# Side-chain replacements in a nanobody against SdhE

The target is the FAD assembly factor SdhE, a small protein that promotes flavin attachment to succinate dehydrogenase. The site is a largely helical surface on which acidic residues lie between a group of arginines and a nonpolar patch.

Target sequence: MIVETSEARLKRMRMRSWRRGTKEMDLILGPWADEMLASLDEATLTLYDALLEENDQDLYLWVSGALPCPEVYAELLTTIAHFARSRHLNVRA

Starting nanobody (VHH): QLQLVESGGGLVQAGGSMRLSCAASRNADLRRMGWHRQAPGKQRELVAKIVNEVILYADSVKGRFTISRDNTKNTVYLQMNSLKVEDTAVYYCAAKEYGGRPEYWGQGTQVTVSS

All structures and changes in binding described here come from computation, not experiment. Numbering is sequential along each chain, and residues belong to the nanobody unless assigned to the target. Each design is made from, and compared with, the best so far, called the working design.

## 1. Positions 51, 53, 54 and 98

Val51Arg, Glu53Ser, Val54Leu and Tyr98Asn together rank far below the start. Both CDR2 valines originally rest on target Ala50, and Tyr98 in CDR3 lies against target Arg12 and Arg16. The variant cannot be placed reliably. Crowding around target Ala50 is plausible, but no single replacement can be blamed.

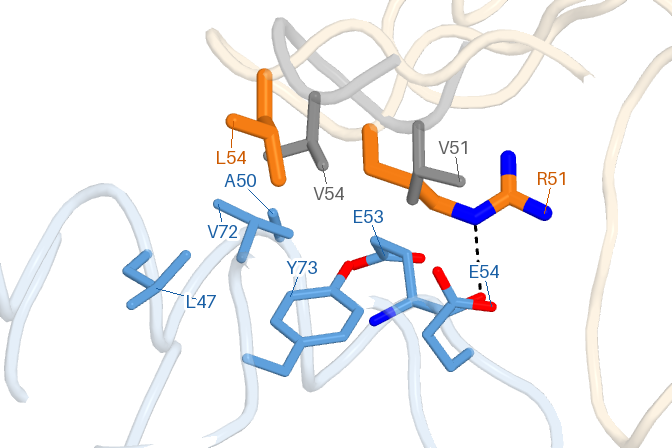
Val51Arg and Val54Leu near target Ala50, Glu53 and Val72, with old side chains gray, new ones orange and target residues blue. Here and below, any dashes link polar atoms that lie close in one sampled model; some don't hold up in repeat predictions, and the text doesn't count them.

## 2. Histidine at 52

Asn52His is strongly disfavored by the calculation. Asn52 hydrogen-bonds to the backbone of target Asp49 and touches target Ala50, whereas histidine yields no dependable pose. Its rigid ring may be unable to reproduce the amide's geometry.

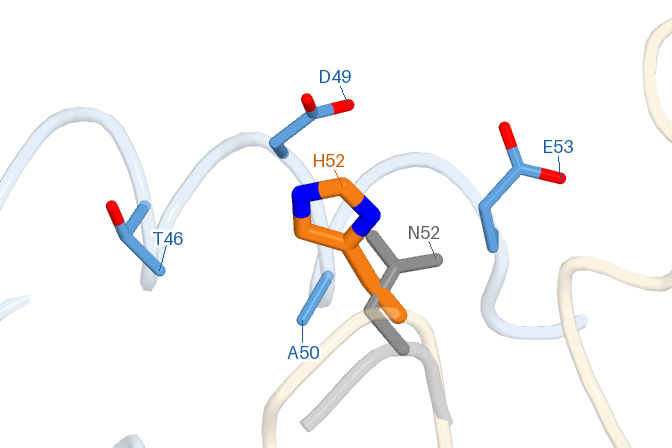
Asn52His beside target Asp49 and Ala50.

## 3. Serine at 52

Asn52Ser also ranks far worse, with an uncertain binding mode. Serine can donate a hydrogen bond, but may be too short to reach the target backbone.

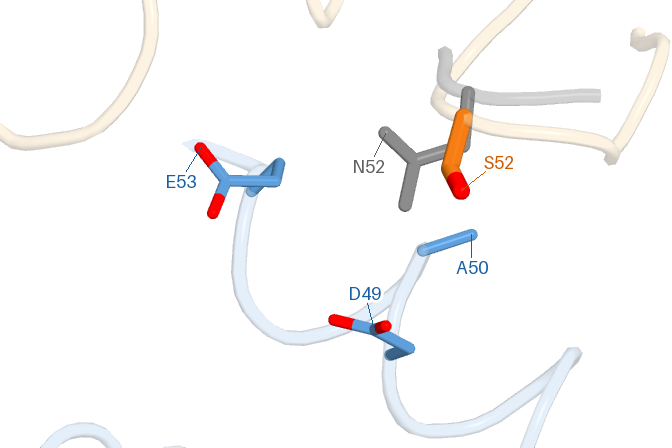
Asn52Ser near target Asp49, Ala50 and Glu53.

## 4. Positions 49, 52, 98 and 99

Combining Lys49Asn, Asn52Glu, Tyr98Thr and Gly99His gives a much lower rank. The design removes the lysine that pairs with target Glu54 and adds a carboxylate near target Asp49. Charge mismatch is a reasonable inference, though no reliable pose confirms it.

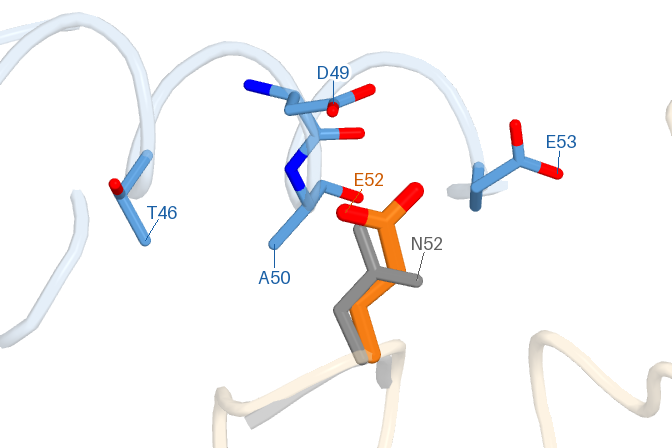
Asn52Glu laid onto the working design's pose, near target Asp49 and Glu53.

## 5. Positions 52, 54, 98 and 102

The calculation heavily disfavors Asn52Ser, Val54Ala, Tyr98Arg and Pro102Gly together, and leaves the complex unresolved. Alanine would offer target Ala50 and Val72 less surface than valine does, but the serine alone could explain the drop.

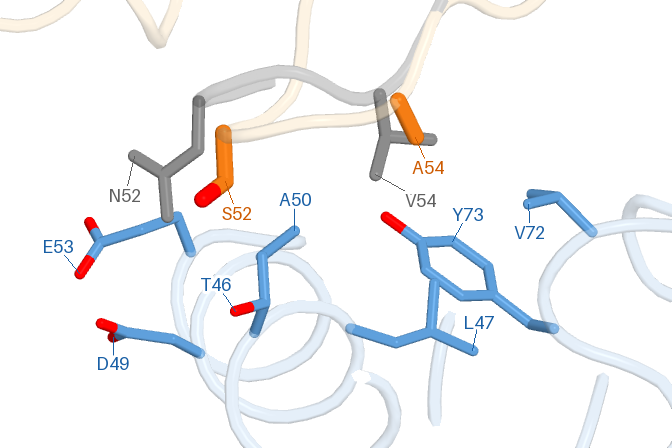
Val54Ala and Asn52Ser laid onto the working design's pose, near target Asp49, Ala50 and Val72.

## 6. Asparagine at 99

Gly99Asn ranks worse than the start. Gly99 only grazes target Arg16 and Glu53, and the new contacts cannot be established. CDR3 may need glycine's flexibility or small size here.

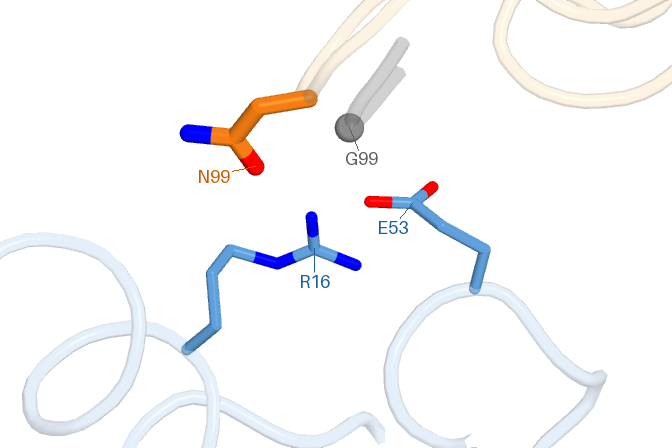
Gly99Asn near target Arg16 and Glu53.

## 7. Positions 52 and 97

Asn52Ser with Glu97Leu ranks far lower and has no trustworthy pose. Glu97 makes only marginal contact with target Glu53, and removing its charge evidently does not rescue the serine.

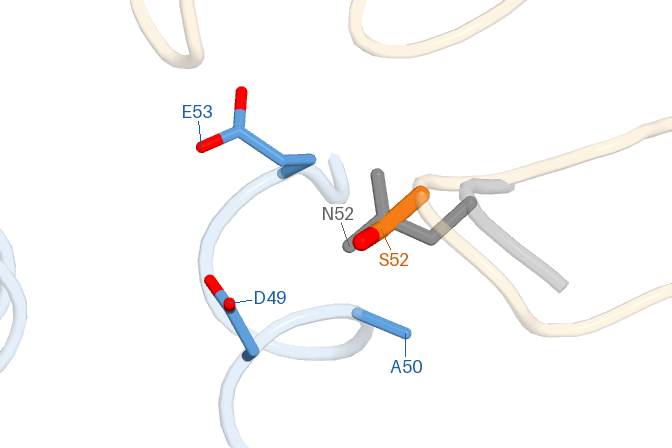
Asn52Ser beside target Asp49 and Ala50.

## 8. Positions 53 and 99

Pairing Glu53Gly with Gly99Lys is strongly disfavored. The nanobody's Glu53 merely brushes target Thr46, and Gly99 is similarly peripheral, so the old contacts do not explain the result. The new ones are uncertain.

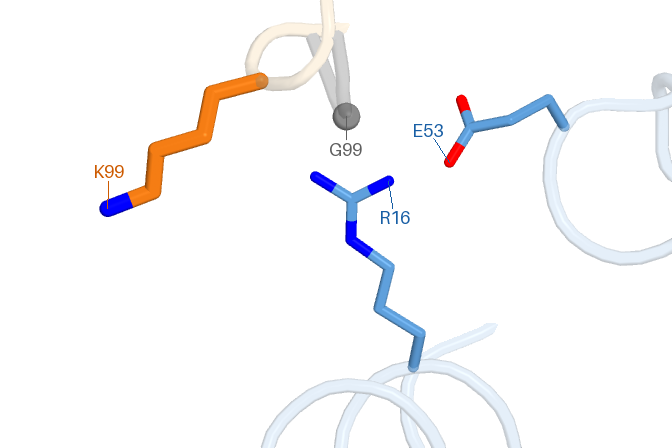
Gly99Lys near target Arg16 and Glu53.

## 9. Phenylalanine at 56

With Leu56Phe, the nanobody ranks far worse. Leu56 sits against target Pro70, while the aromatic variant finds no convincing placement. The ring may be too large or too flat for this spot.

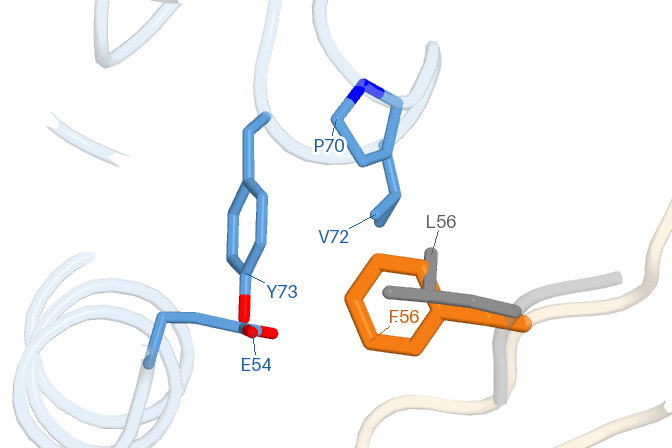
Leu56Phe near target Pro70, Val72 and Tyr73.

## 10. Isoleucine at 56

Leu56Ile ranks far better and becomes the working design. Isoleucine keeps the contact with target Pro70 and adds target Val72 and Tyr73. Because leucine and isoleucine are isomers, the gain probably reflects shape: branching nearer the backbone appears to fit this nonpolar patch more closely.

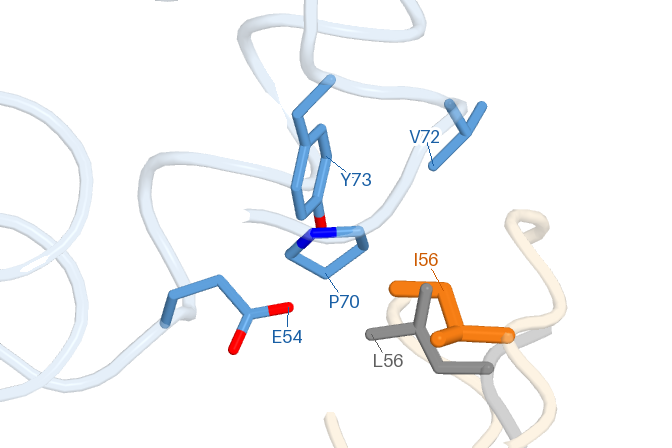
Leu56Ile near target Pro70, Val72 and Tyr73.

## 11. Positions 52 and 103

Asn52Arg with Glu103Asp is favored, and both are carried forward. Arg52 exchanges the backbone hydrogen bond for a salt bridge to target Asp49 and lies along target Ala50 and Glu53. This seems to outweigh the like charges now close together, Arg52 near target Arg12 and Arg31 near target Arg16. Position 103 has no persistent target contact in either form, so the arginine is the likelier cause, although it is not tested alone.

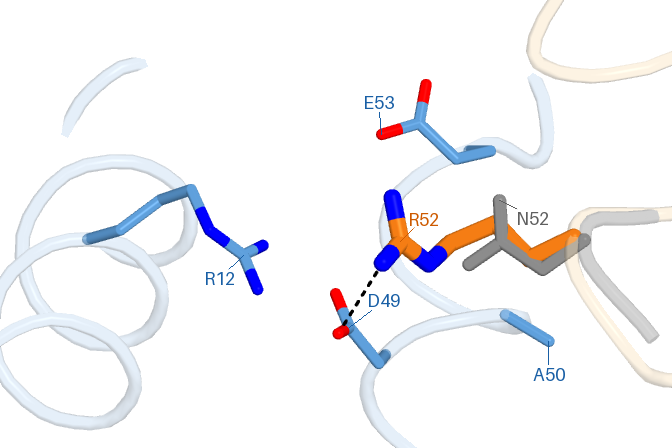
Asn52Arg among target Arg12, Asp49, Ala50 and Glu53.

## 12. Positions 31 and 98

Arg31Lys with Tyr98His ranks about level with the working design and is not retained. Lys31 avoids the target's Arg12 and Arg16, while His98 gives up a faint contact with the latter. Target Glu53 loses salt bridges to positions 31 and 96 but gains one to Arg52, so the effects may cancel.

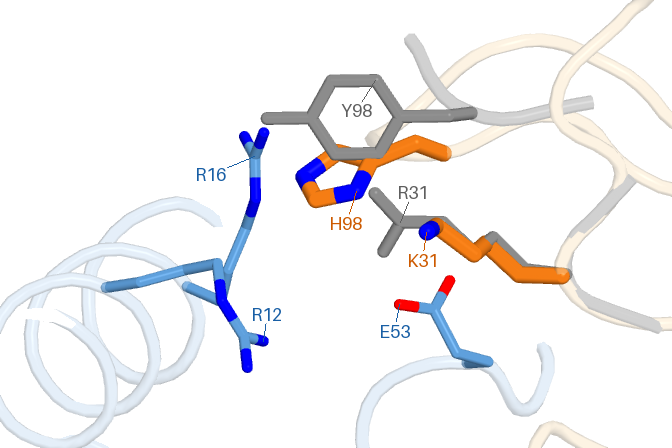
Arg31Lys and Tyr98His near target Arg12, Arg16 and Glu53.

## 13. Positions 51 and 54

Val51Tyr plus Val54Met ranks much lower, without a reliable pose. Both valines contact target Ala50, whose small side chain lets the helix approach closely. Tyrosine may not fit there, though its effect cannot be separated from methionine's.

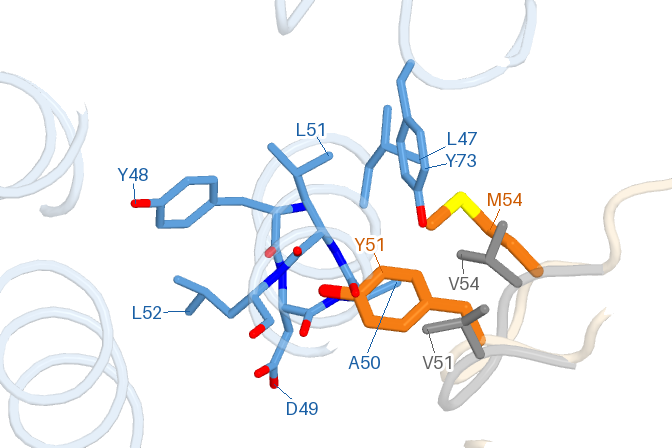
Val51Tyr and Val54Met laid onto the working design's pose, near target Leu47, Ala50 and Tyr73.

## 14. Alanine at 32

The calculation strongly disfavors Arg32Ala in CDR1. The hydrogen bond to the backbone of target Glu53 disappears, as does Lys96's salt bridge to that residue, although Arg52 gains one. Arg32 thus appears to anchor the polar center of the interface.

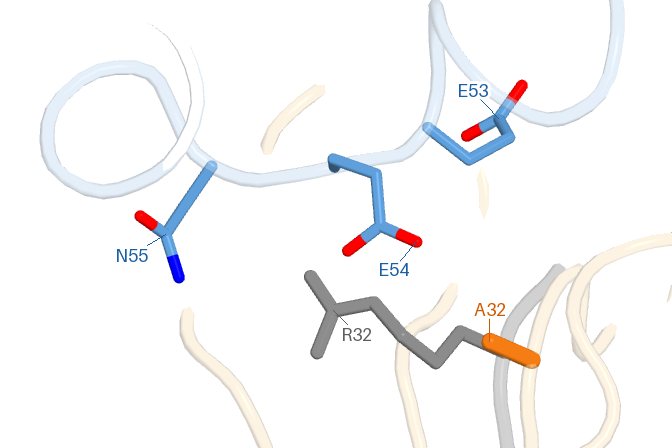
Arg32Ala near target Glu53, Glu54 and Asn55.

## 15. Positions 31, 54, 56 and 98

A design carrying Arg31Trp, Val54Ile, Ile56Leu and Tyr98Asn ranks far worse. Ile54 adds contact with target Leu47, and Asn98 hydrogen-bonds to target Arg16. However, Trp31 forfeits the salt bridge to target Glu53, and Leu56 loses target Val72 and Tyr73. Given design 10, the return to leucine probably accounts for much of the decline.

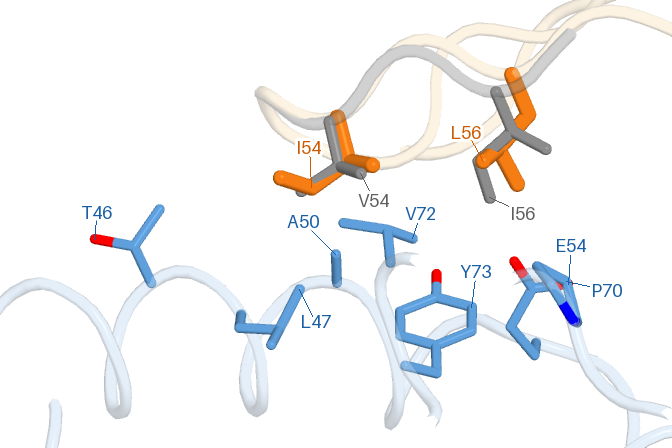
Ile56Leu and Val54Ile near target Leu47, Pro70, Val72 and Tyr73.

## 16. Positions 52 and 56

Together, Arg52Ser and Ile56Leu rank far lower. Ser52 touches only target Ala50, with no salt bridge, and Leu56 touches only target Val72. Charge pairing and nonpolar packing diminish at once, and both losses probably contribute.

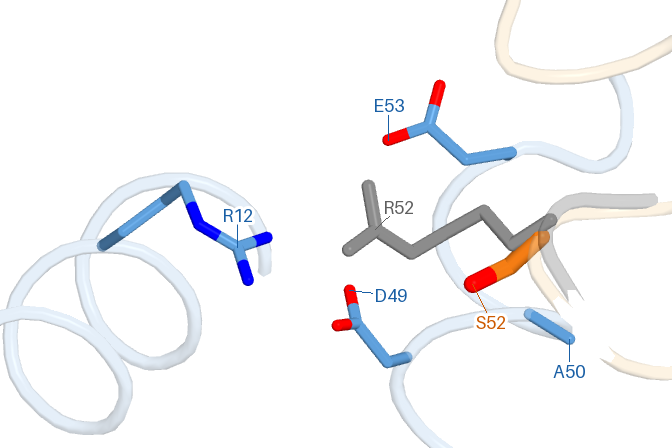
Arg52Ser near target Asp49, Ala50 and Glu53.

## 17. Positions 31, 32, 52 and 98

The set Arg31Lys, Arg32Gly, Arg52Thr and Tyr98Phe is heavily disfavored. Lys31 keeps a salt bridge to target Glu53, and Phe98 leans on target Arg16. Yet Gly32 loses the backbone hydrogen bond, Thr52 scarcely reaches target Asp49, and Lys96 no longer pairs with target Glu53. These losses presumably dominate.

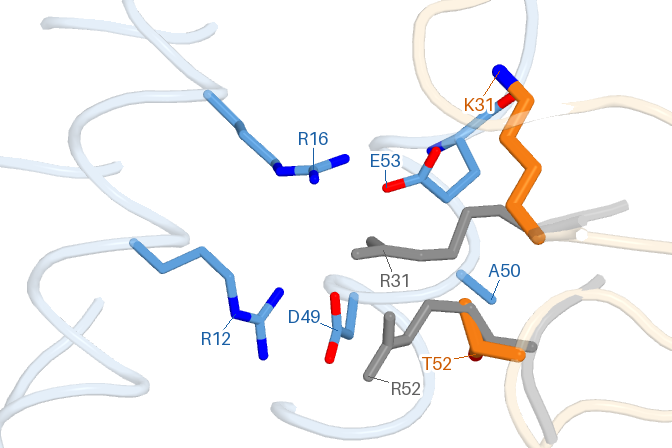
Arg52Thr and Arg31Lys near target Arg12, Arg16, Asp49 and Glu53.

## 18. Positions 30, 31, 54 and 98

Leu30Phe, Arg31Gly, Val54Phe and Tyr98Arg rank higher together, and all enter the working design. Phe54 keeps target Ala50 and Val72 while extending to target Thr46 and Leu47. Gly31 sacrifices a salt bridge but removes a positive charge near target Arg12 and Arg16. Target Glu53 gains packing from Lys96 and a hydrogen bond from the Gly99 backbone. Arg98 makes little contact, and Phe30 none that persists. Broader packing and reduced repulsion are both plausible causes, but neither is isolated.

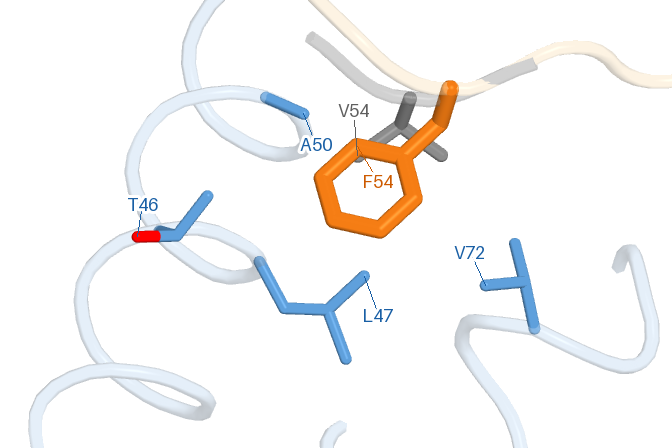
Val54Phe among target Thr46, Leu47, Ala50 and Val72.

## 19. Tryptophan at 52

Arg52Trp ranks far worse than the working design. Tryptophan still covers target Asp49, Ala50 and Glu53, but cannot form the salt bridge to the aspartate. This suggests that bulk cannot substitute for arginine's charge.

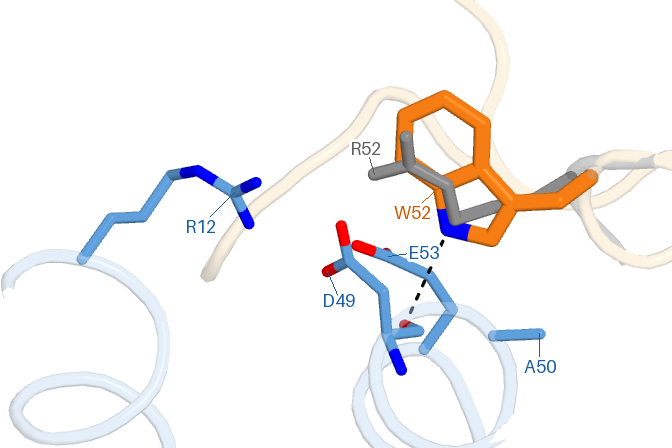
Arg52Trp near target Asp49, Ala50 and Glu53.

## What the predictions favor

Design 18 is the best overall, ranking far above the start with a confidently predicted interface. It carries Leu30Phe, Arg31Gly, Asn52Arg, Val54Phe, Leu56Ile, Tyr98Arg and Glu103Asp.

Final sequence: QLQLVESGGGLVQAGGSMRLSCAASRNADFGRMGWHRQAPGKQRELVAKIVREFIIYADSVKGRFTISRDNTKNTVYLQMNSLKVEDTAVYYCAAKERGGRPDYWGQGTQVTVSS

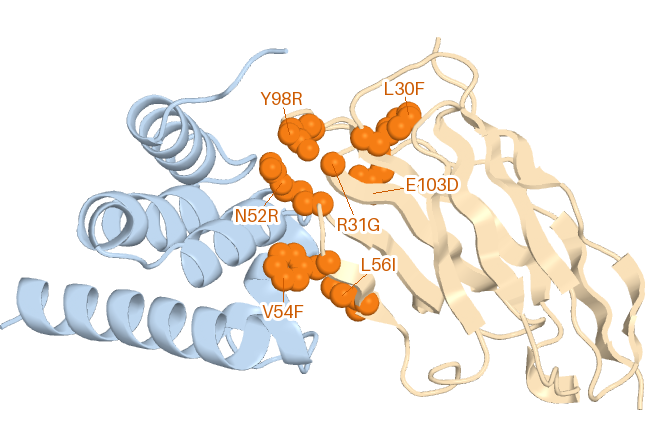
The final complex, with the target pale blue, the nanobody pale orange and side chains that differ from the start as orange spheres.

At the acidic center of the site, the predictions favor long, positive side chains. Arg52 pairs with target Asp49, Lys49 with target Glu54, and Lys96 with target Glu53, whose backbone also accepts a hydrogen bond from Arg32. Alongside, they favor closely fitted nonpolar residues: Ile56 on target Pro70, Val72 and Tyr73 and, on less direct evidence, Val51 and Phe54 around target Ala50.

The calculations argue against truncating Arg32, placing short or aromatic side chains at 52, using leucine or phenylalanine at 56, and replacing Gly99. Positions 31 and 98, near the target's arginines, appear more tolerant, provided the central charge pairs and nonpolar packing remain intact.